# Designing a minibinder for AmmeMemoRadiSam system protein A

An arginine in a proline-rich loop marks this site on AmmeMemoRadiSam system protein A from a Myxococcales bacterium. Nearby lie a helix and several short strands and loops. All structures and binding outcomes described here come from computation, and none has been measured.

Target sequence: MTRAAATPDEQVLLDVARQAIAARLEGRAFAPPQLPARFGDTPRAVFVTLREPSGELRGCIGRLEPSRPSLAHEIADSAVSAALEDPRFPPVSRQELDDLIVEISVLEPPEPARGLHDLDPKRYGVVVRSGHLRGVLLPDIQGVDTAEQQVNIARMKARVPPAAAYELERFRVRKVPGGA

Starting binder, 64 residues: MKVKKGEVEIEVFYDEDGNAVVILKDDEGTYTFIQKKTKRRVSPEAVLRMFLEDDNPDFELVKN

Predicted structure:
């Protein structure tokens, strides 16, 4: 269940996303700002989701691992990609942007999980790792109700055989609820 | 489209309503995911890449 409103600090994240998209659409440069200190300086992966007022998906792009040196840069890049580079949708126009709802998921760094008892598919995402093979599944996916399901799916995405040994990590996702 | 990645068989196709369907199968089980129809249809290869690498909340697991 998503909260009704972002906190003031979380609104800064939403503003970065919206301003990055607006700048690109207007042909202006955008330098992502310094974020409130509470977010820290550790790189984080994000997903930026754009929705119509109805709640329908309009674009969603992100990564499962950080690809930029700061959270602000990651948000800016993913926001622009969600608006302009999601092949499932036409590019967002400048006028359309004002009506869209921006949501951000920030993936916190994973930590070791000792087994299924450390997992909760509604609260934590999972990373399954075996050698070079790595699979990830986000938390709170509709239909994924048990840790066993979550791990099996992540294992399959990683191409780890059912009999092979693997390591587990869990991670939290900070969901920043959107607004127009 | 069907591919095999290690011991995992993956099938990707569009259903009658235009939803993208991803089926994962190995010796331990079968899982089916659906992404609801979007404004533009992308290739099954692009759907698979999105599912494996971008794993966003708009994929839902079909209950068996």
């Amino acid at each position: 269940m998503t909260r009704a409103a972002a906190t003031p600090d979380e609104q800064v994240l939403l503003d970065v996303a919206r301003q990055a998209i607006a700048a690109r659409l207007e042909g202006r440069a955008f330098a992502p700002p310094q974020l409130p200190a509470r977010f820290g300086d550790t790189p984080r992966a994000v997903f930026v989701t754009l929705r119509e007022p109805s709640g329908e998906l309009r674009g969603c792009i992100g990564r499962l691992e950080p690809s930029r040196p700061s959270l602000a840069h990651e948000i800016a890049d993913s926001a622009v990609s969600a608006a302009l580079e999601d092949p499932r949708f036409p590019p967002v126009s400048r006028q359309e942007l004002d009506d869209l709802i921006v949501e951000i998921s920030v993936l916190e760094p994973p930590e070791p999980a000792r087994g299924l008892h450390d997992l909760d598919p509604k609260r934590y995402g999972v990373v399954v790792r075996s050698g070079h093979l790595r699979g990830v599944l986000l938390p709170d996916i509709q239909g994924v109700d048990t840790a066993e399901q979550q791990v099996n799916i992540a294992r399959m995405k990683a191409r780890v055989p059912p009999a092979a040994a693997y390591e587990l990590e869990r991670f939290r996702v900070r969901k920043v609820p959107g607004g127009a | 489209m069907k591919v095999k990645k290690g011991e995992v068989e993956i099938e990707v196709f569009y259903d009658e309503d235009g939803n993208a369907v991803v089926i994962l199968k190995d010796d331990e089980g079968t899982y089916t995911f659906i992404q609801k129809k979007t404004k533009r249809r992308v290739s099954p290869e692009a759907v698979l890449r999105m599912f494996l690498e971008d794993d966003n909340p708009d994929f839902e697991l079909v209950k068996n």

Each trial makes substitutions in the best design so far and is compared with it.

## The target's Arg88 loop

Trial 1 makes Q35H and T38I. Binder Gln35 lies against target Arg88, and Thr38 against Arg88 and Phe89. The pair is predicted to be severely damaging and is dropped. His35 only grazes the target, Ile38 keeps just Arg88, and binder Lys39 loses its backbone hydrogen bond and packing there, suggesting a displaced binder loop.

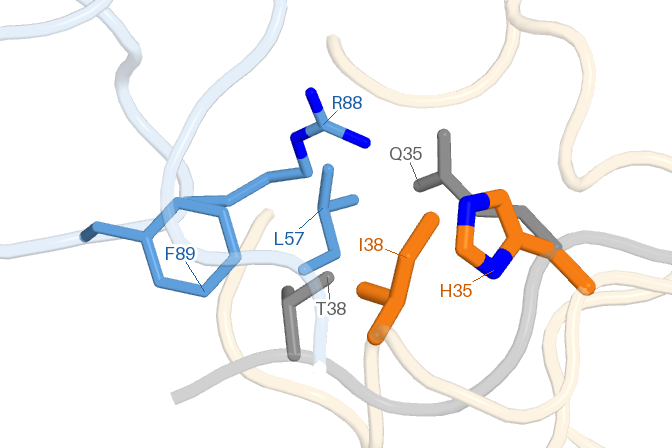
T38I and Q35H near target Leu57, Arg88 and Phe89, with old side chains gray, new ones orange and target residues blue. In every panel, a dashed line is a polar contact in that particular model; the text goes by what most predictions agree on, which may be fewer bonds.

Trial 2 combines K39E and E60D. Binder Lys39 forms a salt bridge with target Glu52, sits near Arg58, hydrogen-bonds to Arg88's backbone and touches Phe89 and Pro90; binder Glu60 meets target Gln142. Both are predicted to be tolerated but are not kept. Asp60 retains its contact and Glu39 only Pro90, so the salt bridge seems dispensable.

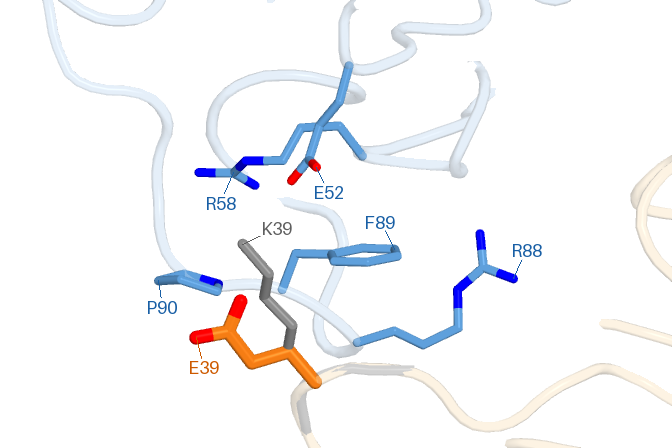
K39E beside target Glu52, Arg58, Arg88, Phe89 and Pro90.

In trial 3, T38G removes the side chain against target Arg88 and Phe89, while M50L replaces a helix residue touching target Pro87 and Arg88. The result is predicted to be damaging and is discarded. Gly38 hardly reaches the target and Leu50 loses Pro87, so thinner packing may be responsible.

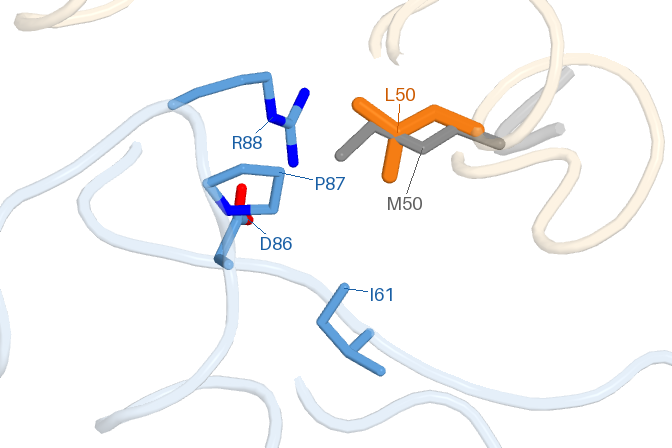
M50L near target Pro87 and Arg88.

Trial 4 pairs T38G with V42P, where the binder's valine rests on target Pro87 and Arg88. This combination is predicted to be tolerated, and the starting design stays. Pro42 preserves both contacts. Thr38 looks expendable here, casting suspicion on M50L in trial 3, although proline could be compensating.

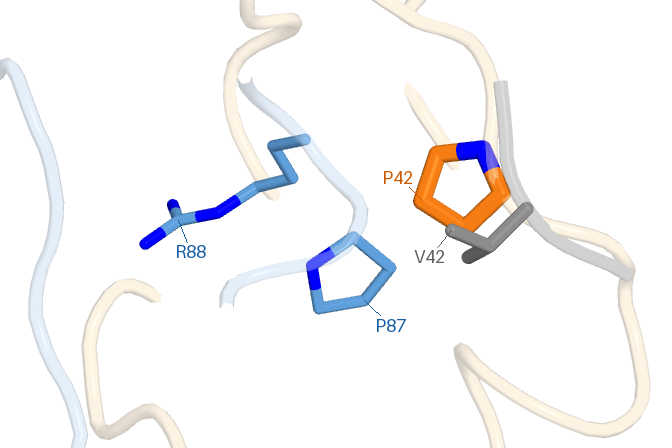
V42P against target Pro87 and Arg88.

## The target's helix and neighboring strands

Trial 5 joins T38G to Y31L. Binder Tyr31 hydrogen-bonds to target Asn152 and packs against it, Ile153 and Met156. Predicted to be severely damaging, the pair is dropped. Leu31 keeps the hydrophobic contacts but loses Asn152, and binder Asp55 loses its polar bonds to target Leu138 and Lys157. Given trial 4, the missing tyrosine is the likelier cause.

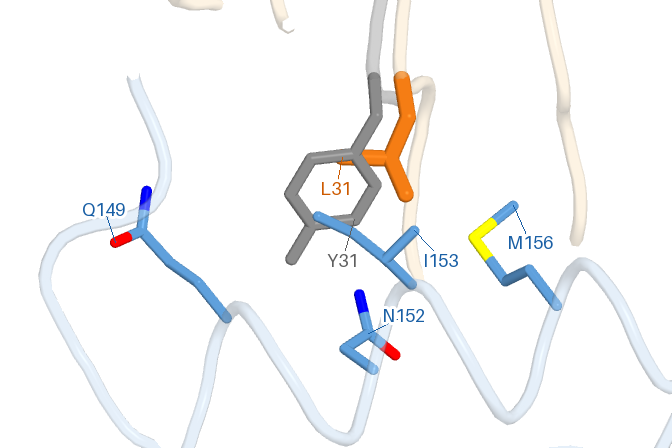
Y31L beside target Gln149, Asn152, Ile153 and Met156.

Trial 6 introduces K5W and D54N. Binder Lys5 lies against target Arg159, while Asp54 only brushes target Phe47, Gly62 and Leu64. Together they are predicted to be advantageous, and both are carried forward. Trp5 keeps Arg159 and hydrogen-bonds to target Lys157's backbone; Asn54 settles against Phe47. Removing a positive charge beside arginine could help, as could a neutral residue beside an aromatic ring.

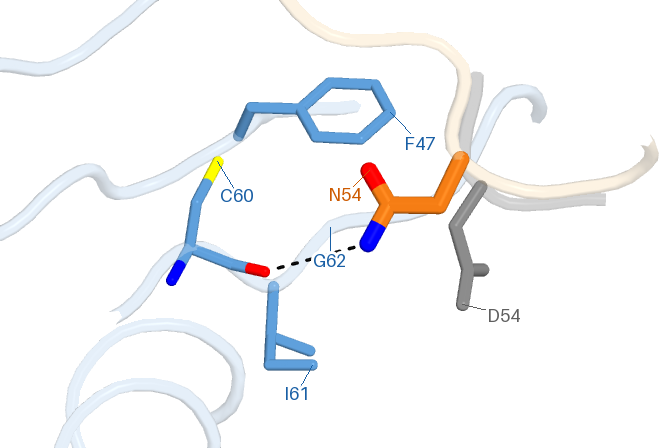
D54N near target Phe47, Cys60, Ile61 and Gly62.

Trial 7 tests F33W and D55T. Binder Phe33 contacts target Ile153; Asp55 touches target Leu137 and forms a salt bridge with Lys157. The prediction is that they are damaging, so neither stays. Trp33 adds target Leu137 and Ile141, but Thr55 scarcely meets Lys157. The added packing may not repay the contacts lost.

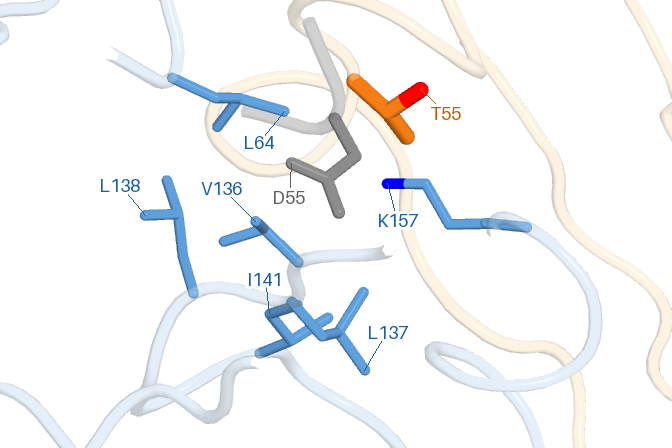
D55T near target Leu137, Leu138 and Lys157.

## Loops on either side of the site

Trial 8 makes E28N, at a contact with target Pro162, and V42I, at the contact with target Pro87 and Arg88. These are predicted to be tolerated and are not adopted. Both keep their partners, suggesting that neither spot demands an exact side chain.

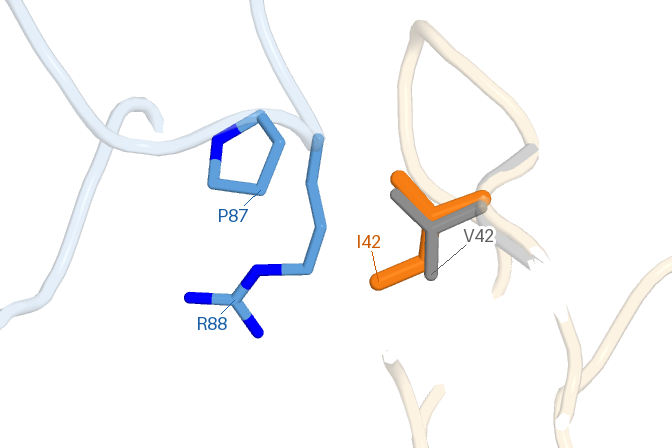
V42I against target Pro87 and Arg88.

With F33Y and D55L, trial 9 again replaces the binder phenylalanine on target Ile153 and the aspartate at target Leu137 and Lys157. This version is predicted to be severely damaging and is discarded. Tyr33 trades Ile153 for a hydrogen bond to target Gln142's backbone, and Leu55 moves to target Phe47. Binder Trp5 loses its hydrogen bond, and contacts with target Pro161 and Pro162 vanish, suggesting a shifted binder.

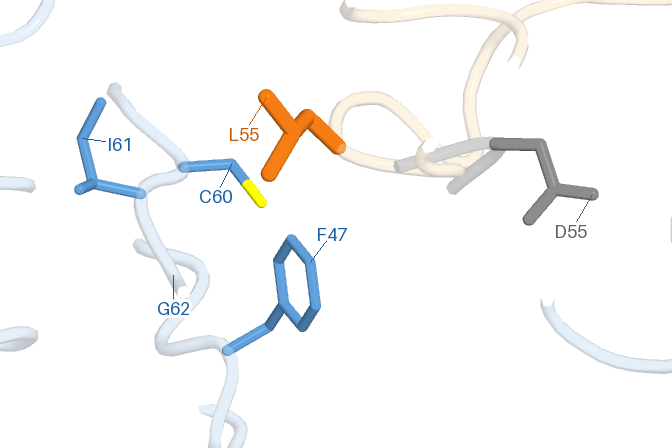
D55L near target Phe47, Cys60, Ile61 and Gly62, with the old binder laid onto the new pose.

Trial 10 brings E7W and R40F. Binder Glu7 touches target Pro161; Arg40 hydrogen-bonds to target Arg88 through the backbone and lies along Arg88, Phe89 and Pro90. The aromatic pair is predicted to be tolerated but is not retained. Trp7 adds target Pro162 and Phe40 preserves the arginine's contacts, so backbone placement probably matters more than charge at position 40.

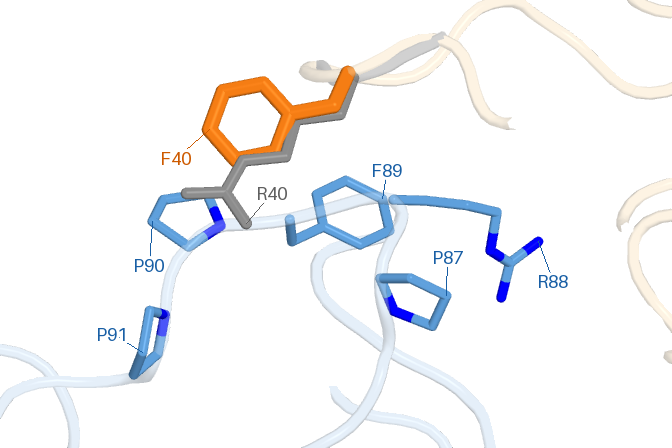
R40F along target Arg88, Phe89 and Pro90.

Trial 11 applies D26M and E28R. Binder Asp26 forms a salt bridge with target Arg155 and touches Met156, while Glu28 meets target Pro162. The change is predicted to be damaging and is dropped. Met26 touches Met156 and Pro162 but cannot pair with Arg155, and Arg28 finds no stable partner. Losing negative charge near this basic helix plausibly hurts.

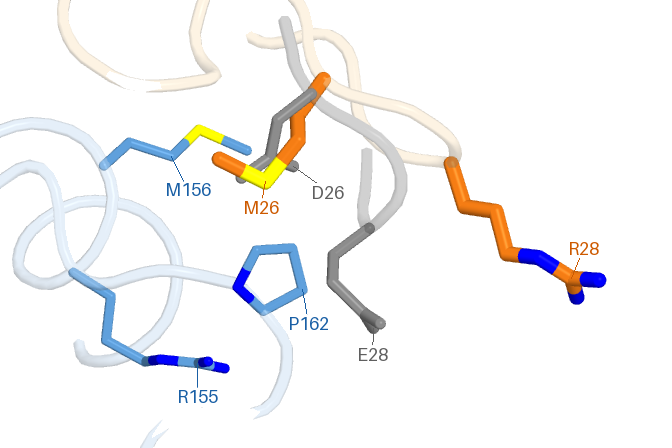
D26M and E28R near target Arg155, Met156 and Pro162.

## The binder's C-terminal stretch

Trial 12 couples K39D, at the lysine spanning target Glu52 and the Arg88 loop, with L61V. Binder Leu61 makes a backbone hydrogen bond with target Gln142 and covers Gly143 and Val144. The outcome is predicted to be severely damaging, and neither is kept. Both retain their backbone bonds and packing. The salt bridge disappears, as in trial 2, and binder Trp5's hydrogen bond and Glu7's contact go too. The local contacts do not explain so large a loss.

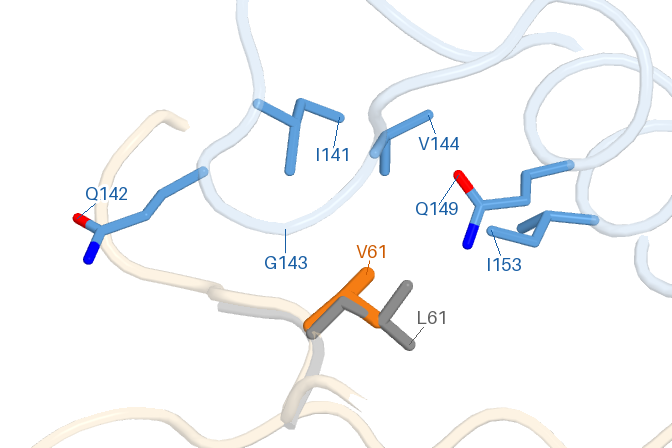
L61V beside target Gln142, Gly143 and Val144.

Trial 13 makes Q35R and N56Y. Binder Gln35 now only skims target Arg88, while Asn56 contacts target Phe47 and Cys60. They are predicted to be tolerated, leaving the best design so far unchanged. Arg35 brings like charge near Arg88, and Tyr56 packs against target Cys60, Ile61 and Arg88. Repulsion and new packing may cancel.

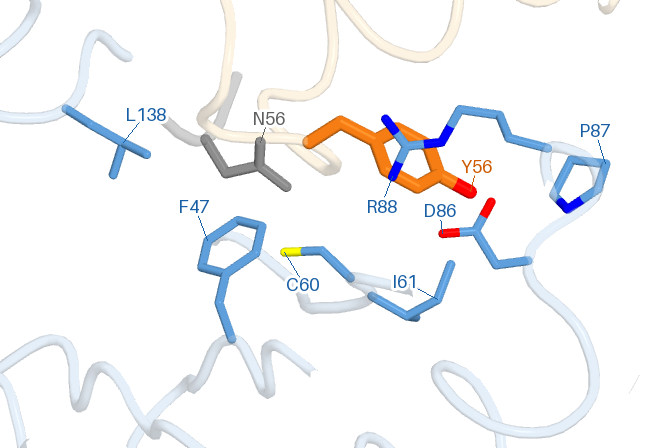
N56Y near target Phe47, Cys60, Ile61 and Arg88.

In trial 14, L52M and E60S alter the binder residues touching target Lys157 and Gln142, respectively. Both are predicted to be tolerated, though neither is adopted. The contacts persist, so position 60 apparently needs neither length nor charge.

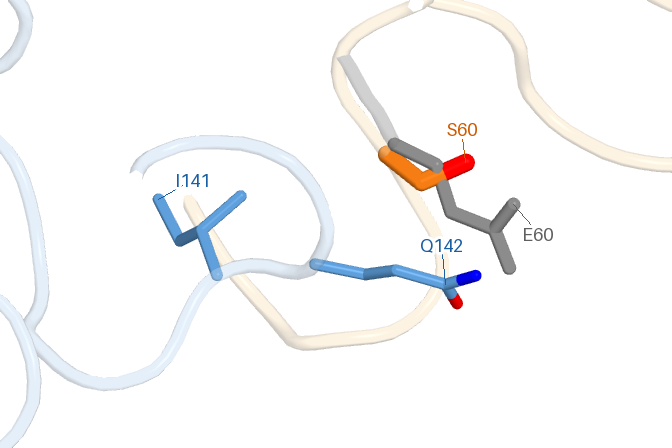
E60S beside target Ile141 and Gln142.

Trial 15 combines E9D and D55G. Binder Glu9 has no lasting target contact; Asp55 meets target Leu137 and pairs with Lys157. The pair is predicted to be advantageous and is carried forward. Asp9 remains unengaged, while Gly55 forms a backbone hydrogen bond with target Leu138. Binder Asn56 takes over Leu137 and hydrogen-bonds to Lys157. Glycine may allow a closer fit than threonine or leucine did, though its effect is not isolated.

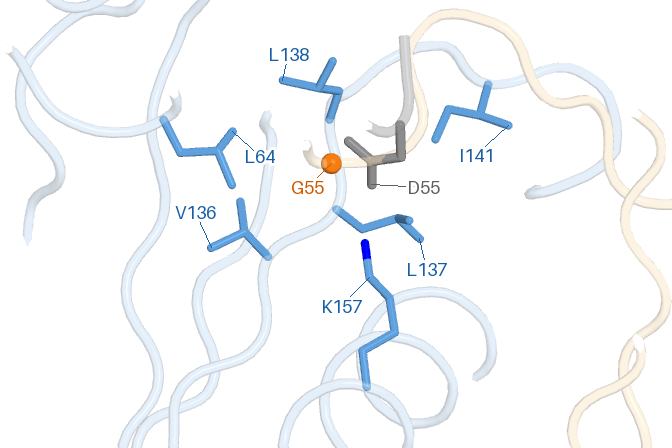
D55G near target Leu137, Leu138 and Lys157.

Trial 16 makes L61Y and K63N. Binder Leu61 holds the backbone bond to target Gln142 and covers Gly143 and Val144; Lys63 forms a salt bridge with target Asp145. Predicted to be damaging, these are dropped. Tyr61 keeps the packing but loses the bond, Asn63 loses the bridge, and binder Gly55 releases target Leu138. The whole stretch seems to loosen.

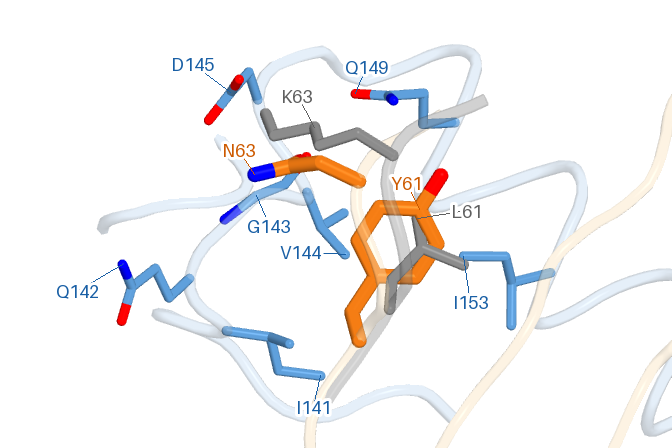
L61Y and K63N near target Gln142, Gly143, Val144 and Asp145.

## What the target wants

The best design overall comes from trial 15 and carries K5W, E9D, D54N and D55G. It is predicted to be strongly advantageous relative to the start, with a confidently modelled interface.

Final sequence: MKVKWGEVDIEVFYDEDGNAVVILKDDEGTYTFIQKKTKRRVSPEAVLRMFLENGNPDFELVKN

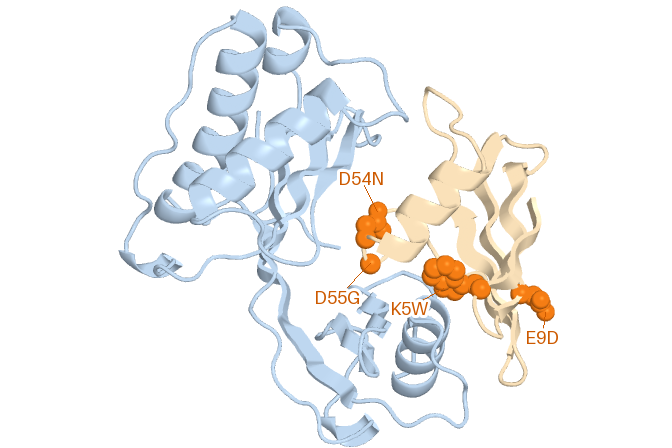
The final complex, with the target pale blue, the binder pale orange and side chains that differ from the start as orange spheres.

Because substitutions come in pairs, preferences at single positions are inferences. Along the target's helix, the predictions favor binder Tyr31 at Asn152, Phe33 on Ile153, hydrophobic cover for Met156, acidic Asp26 at Arg155 and Trp5 beside Arg159. In the binder's C-terminal stretch, they favor neutral Asn54 at target Phe47, glycine at 55 bonding to the Leu138 backbone, Leu61 at Gln142 and basic Lys63 at Asp145.

At the target's Arg88 loop, the predictions favor keeping Met50 and the backbone bond from binder position 40. Binder positions 7, 40, 42, 52 and 60 accept some variety. Combinations that put threonine or leucine at 55, remove Tyr31, resize Leu61, strip the acids facing the helix or pair His35 with Ile38 are predicted to be damaging and are best avoided.